# Shaping a minibinder for a DUF427 protein

The target is a DUF427 domain-containing protein from Alphaproteobacteria. Its binding site combines strand residues with loops rich in aromatic side chains and proline, and an 89-residue minibinder meets it with four strands and a loop.

Target sequence: MSSHITITPIEGPVSIAAGKISLGESRNALEMREGGYPPVVYVPRGDIAMGKLKRTTRATTCPWKGQASYYSITTPDGVLDNAVWSYEEPKADVAQIAGHLAFYTDRVTVTRG

Starting binder: GPMTNLDILKADGFEEVGGKANILQRVVEIKDKDGDVKYEVYFRVRLDKDGKPAYIEIYIVDEDDDITMYTLEPTQDSLNFVLYLVRLQ

Predicted starting complex, target first:
């Protein structure tokens, strides 16, 4: 049975920035496509400046992926609330995104290439 | 002014998910007589930039974590049906 969720490696570099602040760069990012939603970039947390992130109390649940935790980003211009999410213990069908972060692209710039 | 679909969804307990302010989810628990959760029903809605429904789905999760998925035509009538179901709780 085909999953409505597909995960594929992104070829080349992916850069993450919050305004003028670089959060990191990765050559190991993943793209998730899910049903009728826009594609989402997942970046290994080891490639992200985690010291600029603060975990918050926000949590949401997806029945296919599990529970998402959220992080805010601290910048010199203020805090971007809950601008990052992660499935810390993803369900088996999406186990590949364990240890990865995704970003709200209205607040965080995700650049390929 | 008049309530938008976004305002109505938030008033009915939908919360932002999926990395976008216009993707919203409401979870409803269906319980048996003993108060045990028999089903979890996830209502998910994506609104377009004009606040109209662009994607609507319902997930039903049973006690064994098996998921049944329905995708509805993305019309105002379908959104109103979702709101009706949520409000039955």
């Amino acid at each position: 049975m085909s999953s409505h969720i597909t995960i594929t490696p992104i070829e080349g570099p992916v850069s993450i920035a919050a305004g003028k602040i670089s959060l990191g760069e990765s050559r190991n990012a993943l793209e998730m496509r899910e049903g009728g939603y826009p594609p989402v970039v997942y970046v290994p947390r080891g490639d992200i400046a985690m010291g600029k992130l603060k975990r918050t109390t926000r949590a949401t649940t997806c029945p296919w992926k599990g529970q998402a935790s959220y992080y805010s980003i601290t910048t010199p211009d203020g805090v971007l609330d809950n601008a990052v999410w992660s499935y810390e213990e993803p369900k088996a069908d999406v186990a590949q995104i364990a240890g990865h972060l995704a970003f709200y692209t209205d607040r965080v710039t995700v650049t390929r290439g | 002014g008049p309530m938008t679909n976004l305002d109505i969804l938030k008033a009915d307990g939908f919360e932002e998910v999926g990395g976008k302010a216009n993707i919203l989810q409401r979870v409803v628990e269906i319980k048996d007589k003993d108060g045990d959760v028999k089903y979890e029903v996830y209502f998910r809605v994506r609104l377009d930039k004009d606040g109209k429904p662009a994607y609507i789905e319902i997930y039903i999760v049973d006690e064994d974590d098996d998921i049944t998925m329905y995708t509805l035509e993305p019309t105002q009538d379908s959104l109103n049906f979702v709101l009706y179901l949520v409000r039955l709780q």

Landmarks on the target include the loop from Gly36 to Pro38, the stretch from Arg58 to Lys65, and the neighbors Tyr104 and Thr105. All structures and binding effects here are computed predictions, not measurements.

Each round makes replacements in the parent sequence, meaning the best binder so far.

## Round 1: Position 55

We change tyrosine 55 to valine. On the binder's third strand, the tyrosine rests against the target's Gly36 and Tyr37 and hydrogen bonds to the Gly36 backbone.

The change is predicted to be roughly neutral for binding. Valine loses the hydrogen bond but touches both residues, suggesting that a small side chain suffices here. The parent sequence stays.

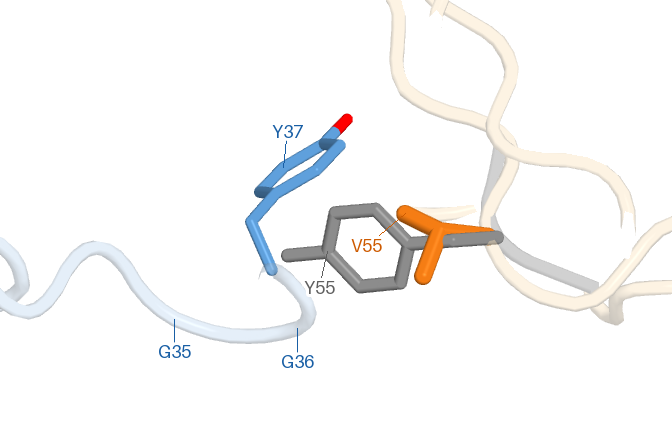
Tyrosine 55 (gray) to valine (orange), with the target's Gly35, Gly36 and Tyr37 in blue. These views use one predicted model apiece and draw its polar contacts as dashes; the text goes by what most predictions agree on, which may be fewer bonds.

## Round 2: Position 25

Next is glutamine 25 to serine, on the first strand. The glutamine hydrogen bonds to the backbone of the target's Thr61.

With serine in place, predicted binding falls sharply. No reliable bound structure emerges, but serine is probably too short to reach that backbone.

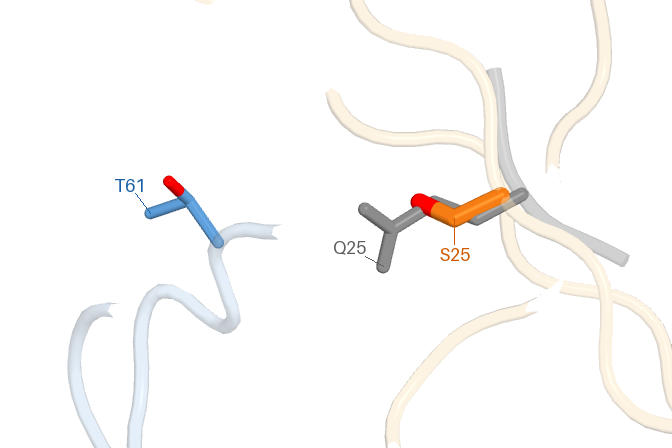
Glutamine 25 to serine, beside the target's Thr61.

## Round 3: Position 46

On the second strand, we change arginine 46 to valine. The arginine lies against the target's Tyr37 and hydrogen bonds to the Gly36 backbone.

Here's my read on the prediction: probably a large loss in affinity. The binder's placement is uncertain. Valine, short and branched close to the backbone, may give up arginine's contacts without reaching far enough to make its own.

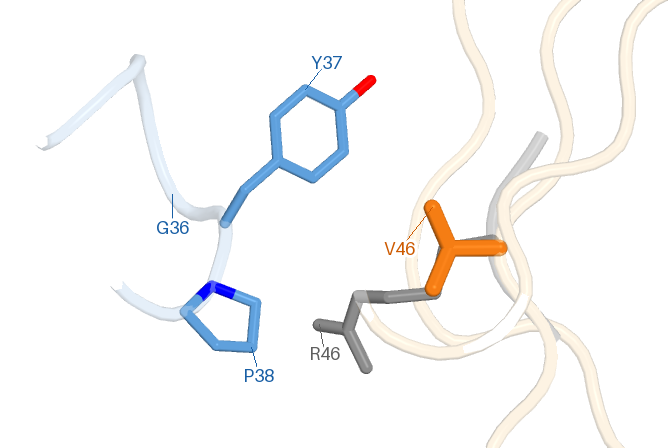
Arginine 46 to valine, with the target's Gly36, Tyr37 and Pro38.

## Round 4: Positions 20, 42 and 55

This round combines lysine 20 to tyrosine, tyrosine 42 to asparagine and tyrosine 55 to glutamine. The lysine hydrogen bonds to the target's Thr105, binder Tyr42 covers target Thr61 and Pro63, and binder Tyr55 meets target Gly36 and Tyr37.

The mutations compromise predicted affinity for the target, and the new contacts are unclear. Losing the ring over Pro63 is one possible cause, though the three effects cannot be separated.

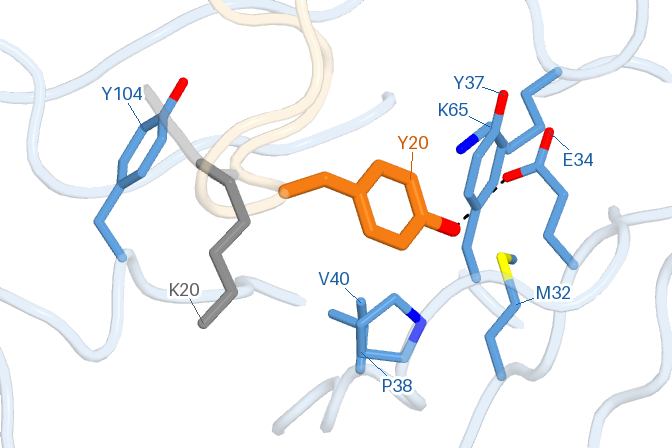
Lysine 20 to tyrosine, with target residues including Tyr37, Pro38 and Tyr104.

## Round 5: Positions 15 and 55

Glutamate 15 to lysine accompanies tyrosine 55 to glutamine. The glutamate, in the binder's loop, grazes the target's Thr60, while the tyrosine contacts its Gly36 and Tyr37.

The change hurts modelled binding and leaves no dependable structure. Gln55 appears in this loss and the last, but never alone, and reversing the charge at position 15 could also matter.

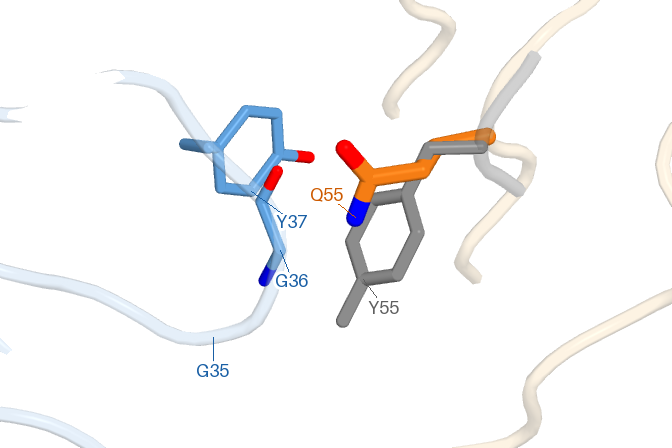
Tyrosine 55 to glutamine, near the target's Gly35, Gly36 and Tyr37.

## Round 6: Position 18

We change glycine 18 to aspartate. This loop glycine only brushes the target's Trp85.

With aspartate in place, computed binding falls, and the bound arrangement is unresolved. So faint a contact explains little, but the loop may need glycine's small size or backbone freedom.

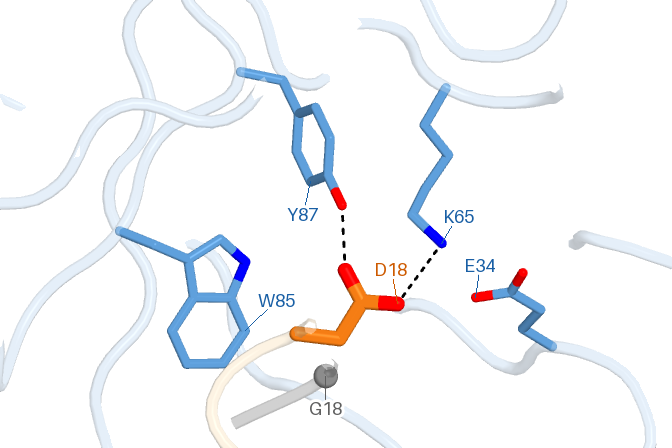
Glycine 18 to aspartate, with the target's Glu34, Lys65, Trp85 and Tyr87.

## Round 7: Positions 46, 55 and 57

The replacements are arginine 46 to aspartate, tyrosine 55 to arginine and glutamate 57 to phenylalanine. All three original residues touch the target's Tyr37. The glutamate hydrogen bonds to it, and the others bond to the Gly36 backbone.

My read on the modelled trio: probably a large loss in affinity. There is no trustworthy complex to inspect, but changing so much charge and shape around Tyr37 plausibly disrupts the fit.

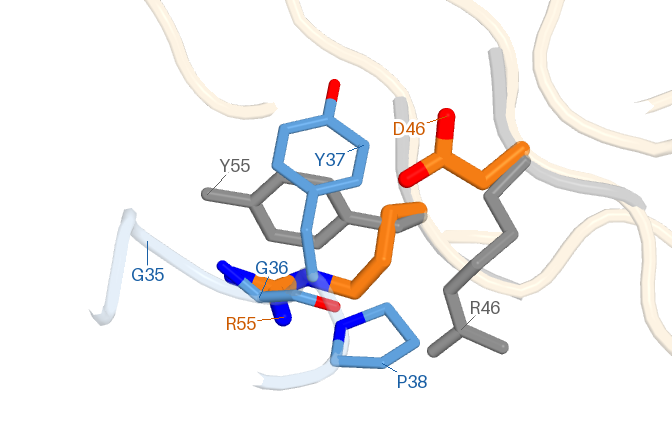
Tyrosine 55 to arginine and arginine 46 to aspartate, overlaid on the earlier pose beside target residues Gly35 to Pro38.

## Round 8: Positions 44 and 67

We pair arginine 44 to histidine with isoleucine 67 to leucine. The arginine forms a salt bridge with the target's Glu34, close to its positively charged Lys65. The fourth-strand isoleucine sits against target Pro63 and Trp64.

These mutations severely compromise predicted affinity, and the binder cannot be placed reliably. Histidine, shorter and mostly uncharged, would likely lose the salt bridge, though leucine's different branching may contribute.

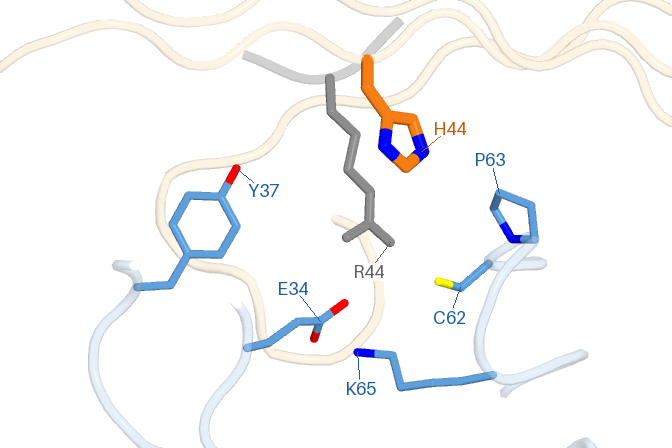
Arginine 44 to histidine, with target residues including Glu34, Tyr37 and Lys65.

## Round 9: Position 17

In the binder's loop, we change valine 17 to glutamate. The valine nestles against the target's Thr60.

The change hurts predicted binding. Its new contacts are uncertain, but tucking a charge into a spot occupied by a nonpolar side chain probably costs favorable interactions with water.

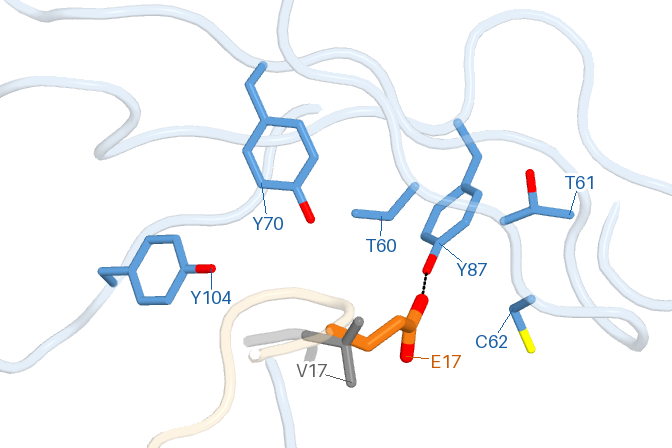
Valine 17 to glutamate, with target residues including Thr60, Tyr70 and Tyr104.

## Round 10: Positions 16, 42 and 57

Still working from the starting binder, we change glutamate 16 to serine, tyrosine 42 to phenylalanine and glutamate 57 to aspartate. Binder Glu16 makes a backbone hydrogen bond with target Arg58, the tyrosine covers target Thr61 and Pro63, and binder Glu57 touches and hydrogen bonds to target Tyr37.

With these in place, predicted binding rises substantially, and this becomes the parent sequence. Ser16 keeps the Arg58 bond and adds backbone and side-chain hydrogen bonding to target Tyr104. Phe42 preserves the ring's packing, Asp57 retains the hydrogen bond, and binder Ile23 now reaches target Pro38. The link to Tyr104 is an appealing explanation, but the gain belongs to the whole set.

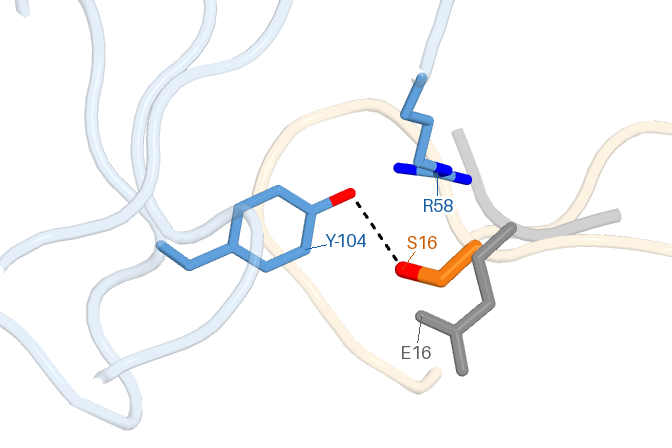
Glutamate 16 to serine, with the target's Arg58 and Tyr104.

## Round 11: Position 67

We change isoleucine 67 to tryptophan, where the binder meets the target's Pro63 and Trp64.

Here's my read on the computed result: probably a steep loss in affinity. No convincing bound arrangement appears. The double ring may be too bulky for the space that isoleucine fills.

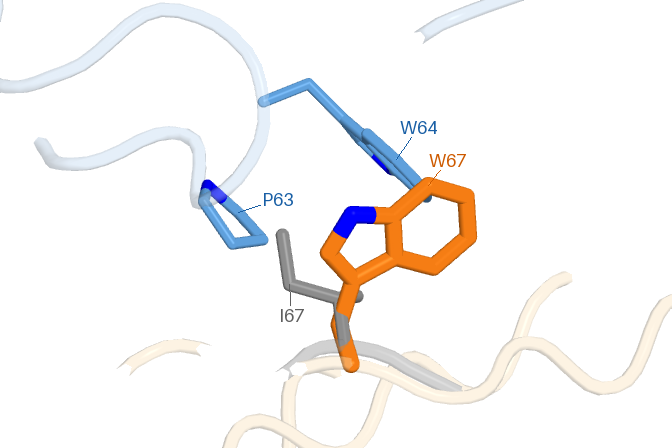
Isoleucine 67 to tryptophan, overlaid on the earlier pose beside the target's Pro63 and Trp64.

## Round 12: Position 46

The replacement is arginine 46 to leucine. The arginine hydrogen bonds to the target's Gly36 backbone and leans on Tyr37.

The mutation boosts predicted affinity for the target and joins the parent sequence. Leucine gives up the hydrogen bond but contacts both Tyr37 and Pro38. Binder Lys20 also settles against target Pro38, and binder Asp57 against target Tyr37. Leucine's longer reach may explain why it fares better than valine on these rings, although valine was tried in a different parent sequence.

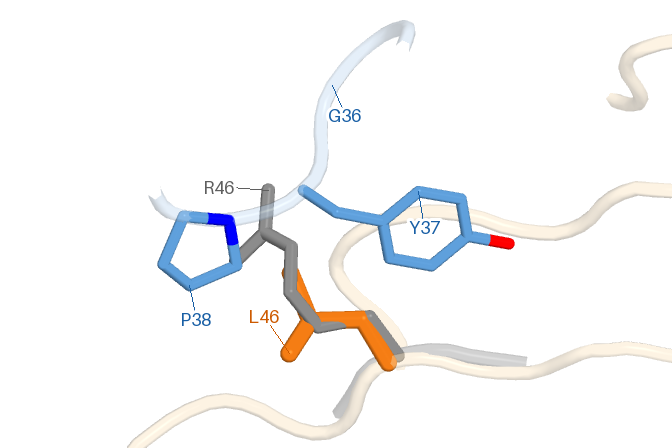
Arginine 46 to leucine, with the target's Gly36, Tyr37 and Pro38.

## Round 13: Positions 42, 59 and 67

We combine phenylalanine 42 to tyrosine, tyrosine 59 to phenylalanine and isoleucine 67 to arginine. All three original residues touch the target's Pro63, and the latter two also meet Trp64.

The change badly hurts modelled binding, with no clear placement for the binder. I suspect arginine's charge against this nonpolar patch, but either hydroxyl change could contribute.

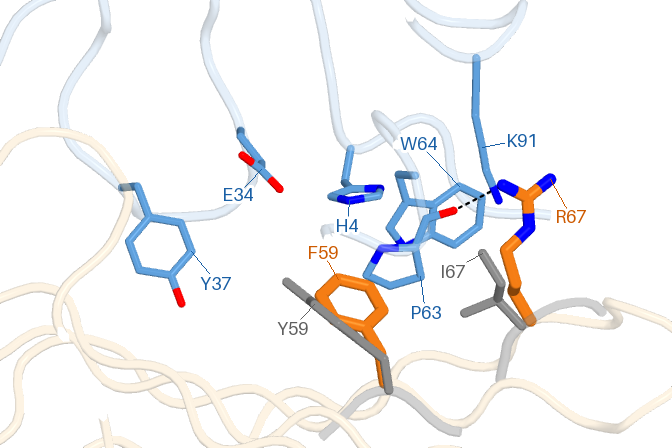
Isoleucine 67 to arginine and tyrosine 59 to phenylalanine, with target residues including Pro63 and Trp64.

## Round 14: Positions 20 and 59

Lysine 20 to tyrosine comes with tyrosine 59 to leucine. The lysine touches the target's Pro38 and hydrogen bonds to Thr105, while binder Tyr59 spans target Pro63 and Trp64.

With both in place, expected binding falls steeply. Tyr20 still touches Pro38 but bonds to the target's Pro39 backbone instead of Thr105. Leu59 loses Trp64, and binder Tyr55 loses its bond to target Gly36. Leaving both Trp64 and Thr105 less engaged may explain the drop.

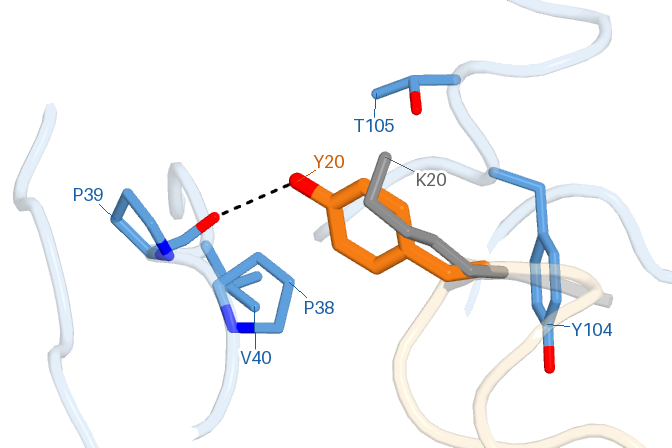
Lysine 20 to tyrosine, with target residues including Pro38, Pro39 and Thr105.

## Round 15: Position 23

On the first strand, we change isoleucine 23 to valine. The isoleucine lies across the target's Tyr37 and Pro38.

My read on this prediction: probably a large loss in affinity. Valine keeps Tyr37 but no longer reaches Pro38, suggesting that a single carbon matters for close packing here.

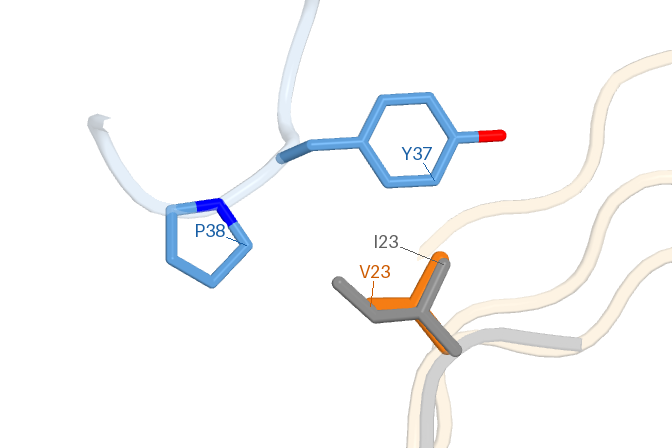
Isoleucine 23 to valine, beside the target's Tyr37 and Pro38.

## Round 16: Positions 16 and 45

We change serine 16 to leucine and valine 45 to tyrosine. The serine hydrogen bonds with the target's Arg58 and Tyr104, while the valine just skims its Tyr37.

The mutations greatly compromise computed affinity. Leu16 keeps only the backbone bond to Arg58, and binder Lys20 loses target Thr105. Tyr45 remains marginal to the interface, so a loosened loop seems the likelier cause, though the tyrosine could disturb the binder's fold.

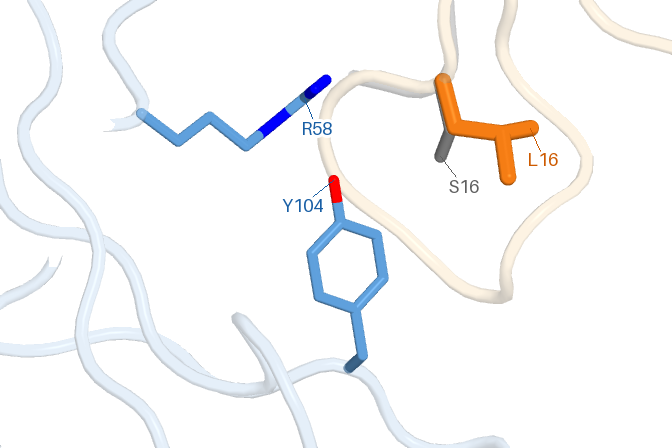
Serine 16 to leucine, with the target's Arg58 and Tyr104.

## Round 17: Positions 20, 42 and 44

The replacements are lysine 20 to methionine, phenylalanine 42 to isoleucine and arginine 44 to valine. On the target, the lysine contacts Pro38 and Thr105, the phenylalanine Thr61 and Pro63, and the arginine Glu34 and Tyr37.

The change hurts predicted binding severely, leaving the contacts unresolved. Removing a hydrogen bond donor, an aromatic ring and a salt bridge together is probably too costly.

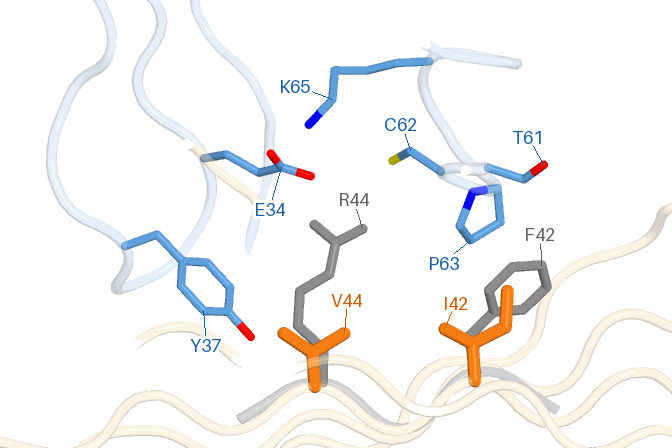
Arginine 44 to valine and phenylalanine 42 to isoleucine, with target residues including Glu34, Tyr37, Thr61 and Pro63.

## Round 18: Positions 44 and 55

We pair arginine 44 to lysine with tyrosine 55 to threonine. The arginine bridges to the target's Glu34 and touches Tyr37. The tyrosine lies along target Gly35 to Tyr37, bonding to the Gly36 backbone.

With this pair in place, predicted binding rises, and both are carried forward. Lys44 keeps the salt bridge and packing and adds a backbone hydrogen bond to Tyr37, though it remains near the like-charged target Lys65. Thr55 keeps the Gly36 bond and Tyr37 contact. The smaller side chains may fit this loop better, but neither is tested alone.

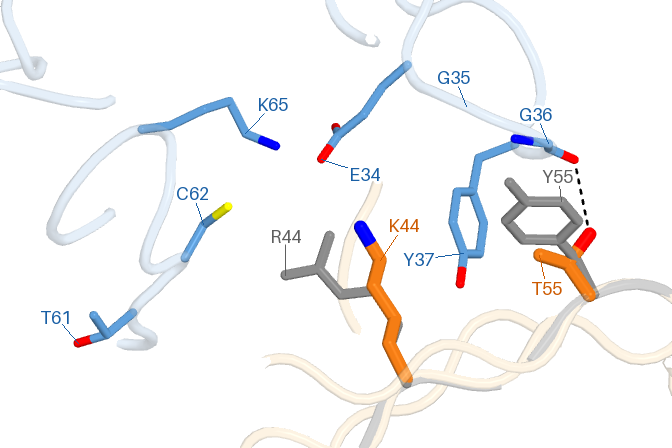
Arginine 44 to lysine and tyrosine 55 to threonine, with target residues including Glu34, Gly36, Tyr37 and Lys65.

## What this target wants from a binder

The best design comes from round 18 and is predicted to bind far better than the start. It carries the replacements Ser16, Phe42, Lys44, Leu46, Thr55 and Asp57.

Final binder: GPMTNLDILKADGFESVGGKANILQRVVEIKDKDGDVKYEVFFKVLLDKDGKPATIDIYIVDEDDDITMYTLEPTQDSLNFVLYLVRLQ

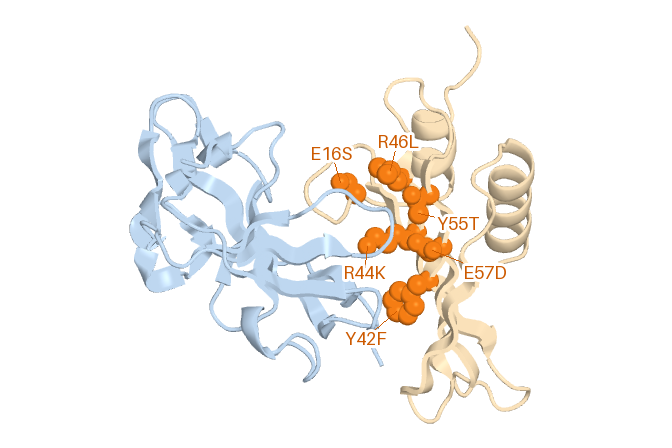
The final complex, with the target pale blue, the binder pale orange and side chains that differ from the start as orange spheres.

The predictions favor closely fitted packing on two target patches. At Tyr37 and Pro38, that means nonpolar side chains with enough reach, the binder's Ile23 and Leu46, flanked by compact hydrogen bonding residues, Thr55 and Asp57. At the target's Pro63 and Trp64, it means aromatic rings at binder positions 42 and 59, supported by Val61, Ile67 and Met69.

They also favor polar anchors around those patches: the binder's Ser16 for target Tyr104, Lys20 for target Thr105, Gln25 for the target's Thr61 backbone, and a positive charge at position 44 for target Glu34.

The predictions argue against short side chains at binder positions 23, 25 and 46, acidic residues at 17 and 18, and a bulky ring at 67. Position 55 tolerates trimming, but elsewhere the modelled interface can be sensitive to a single carbon.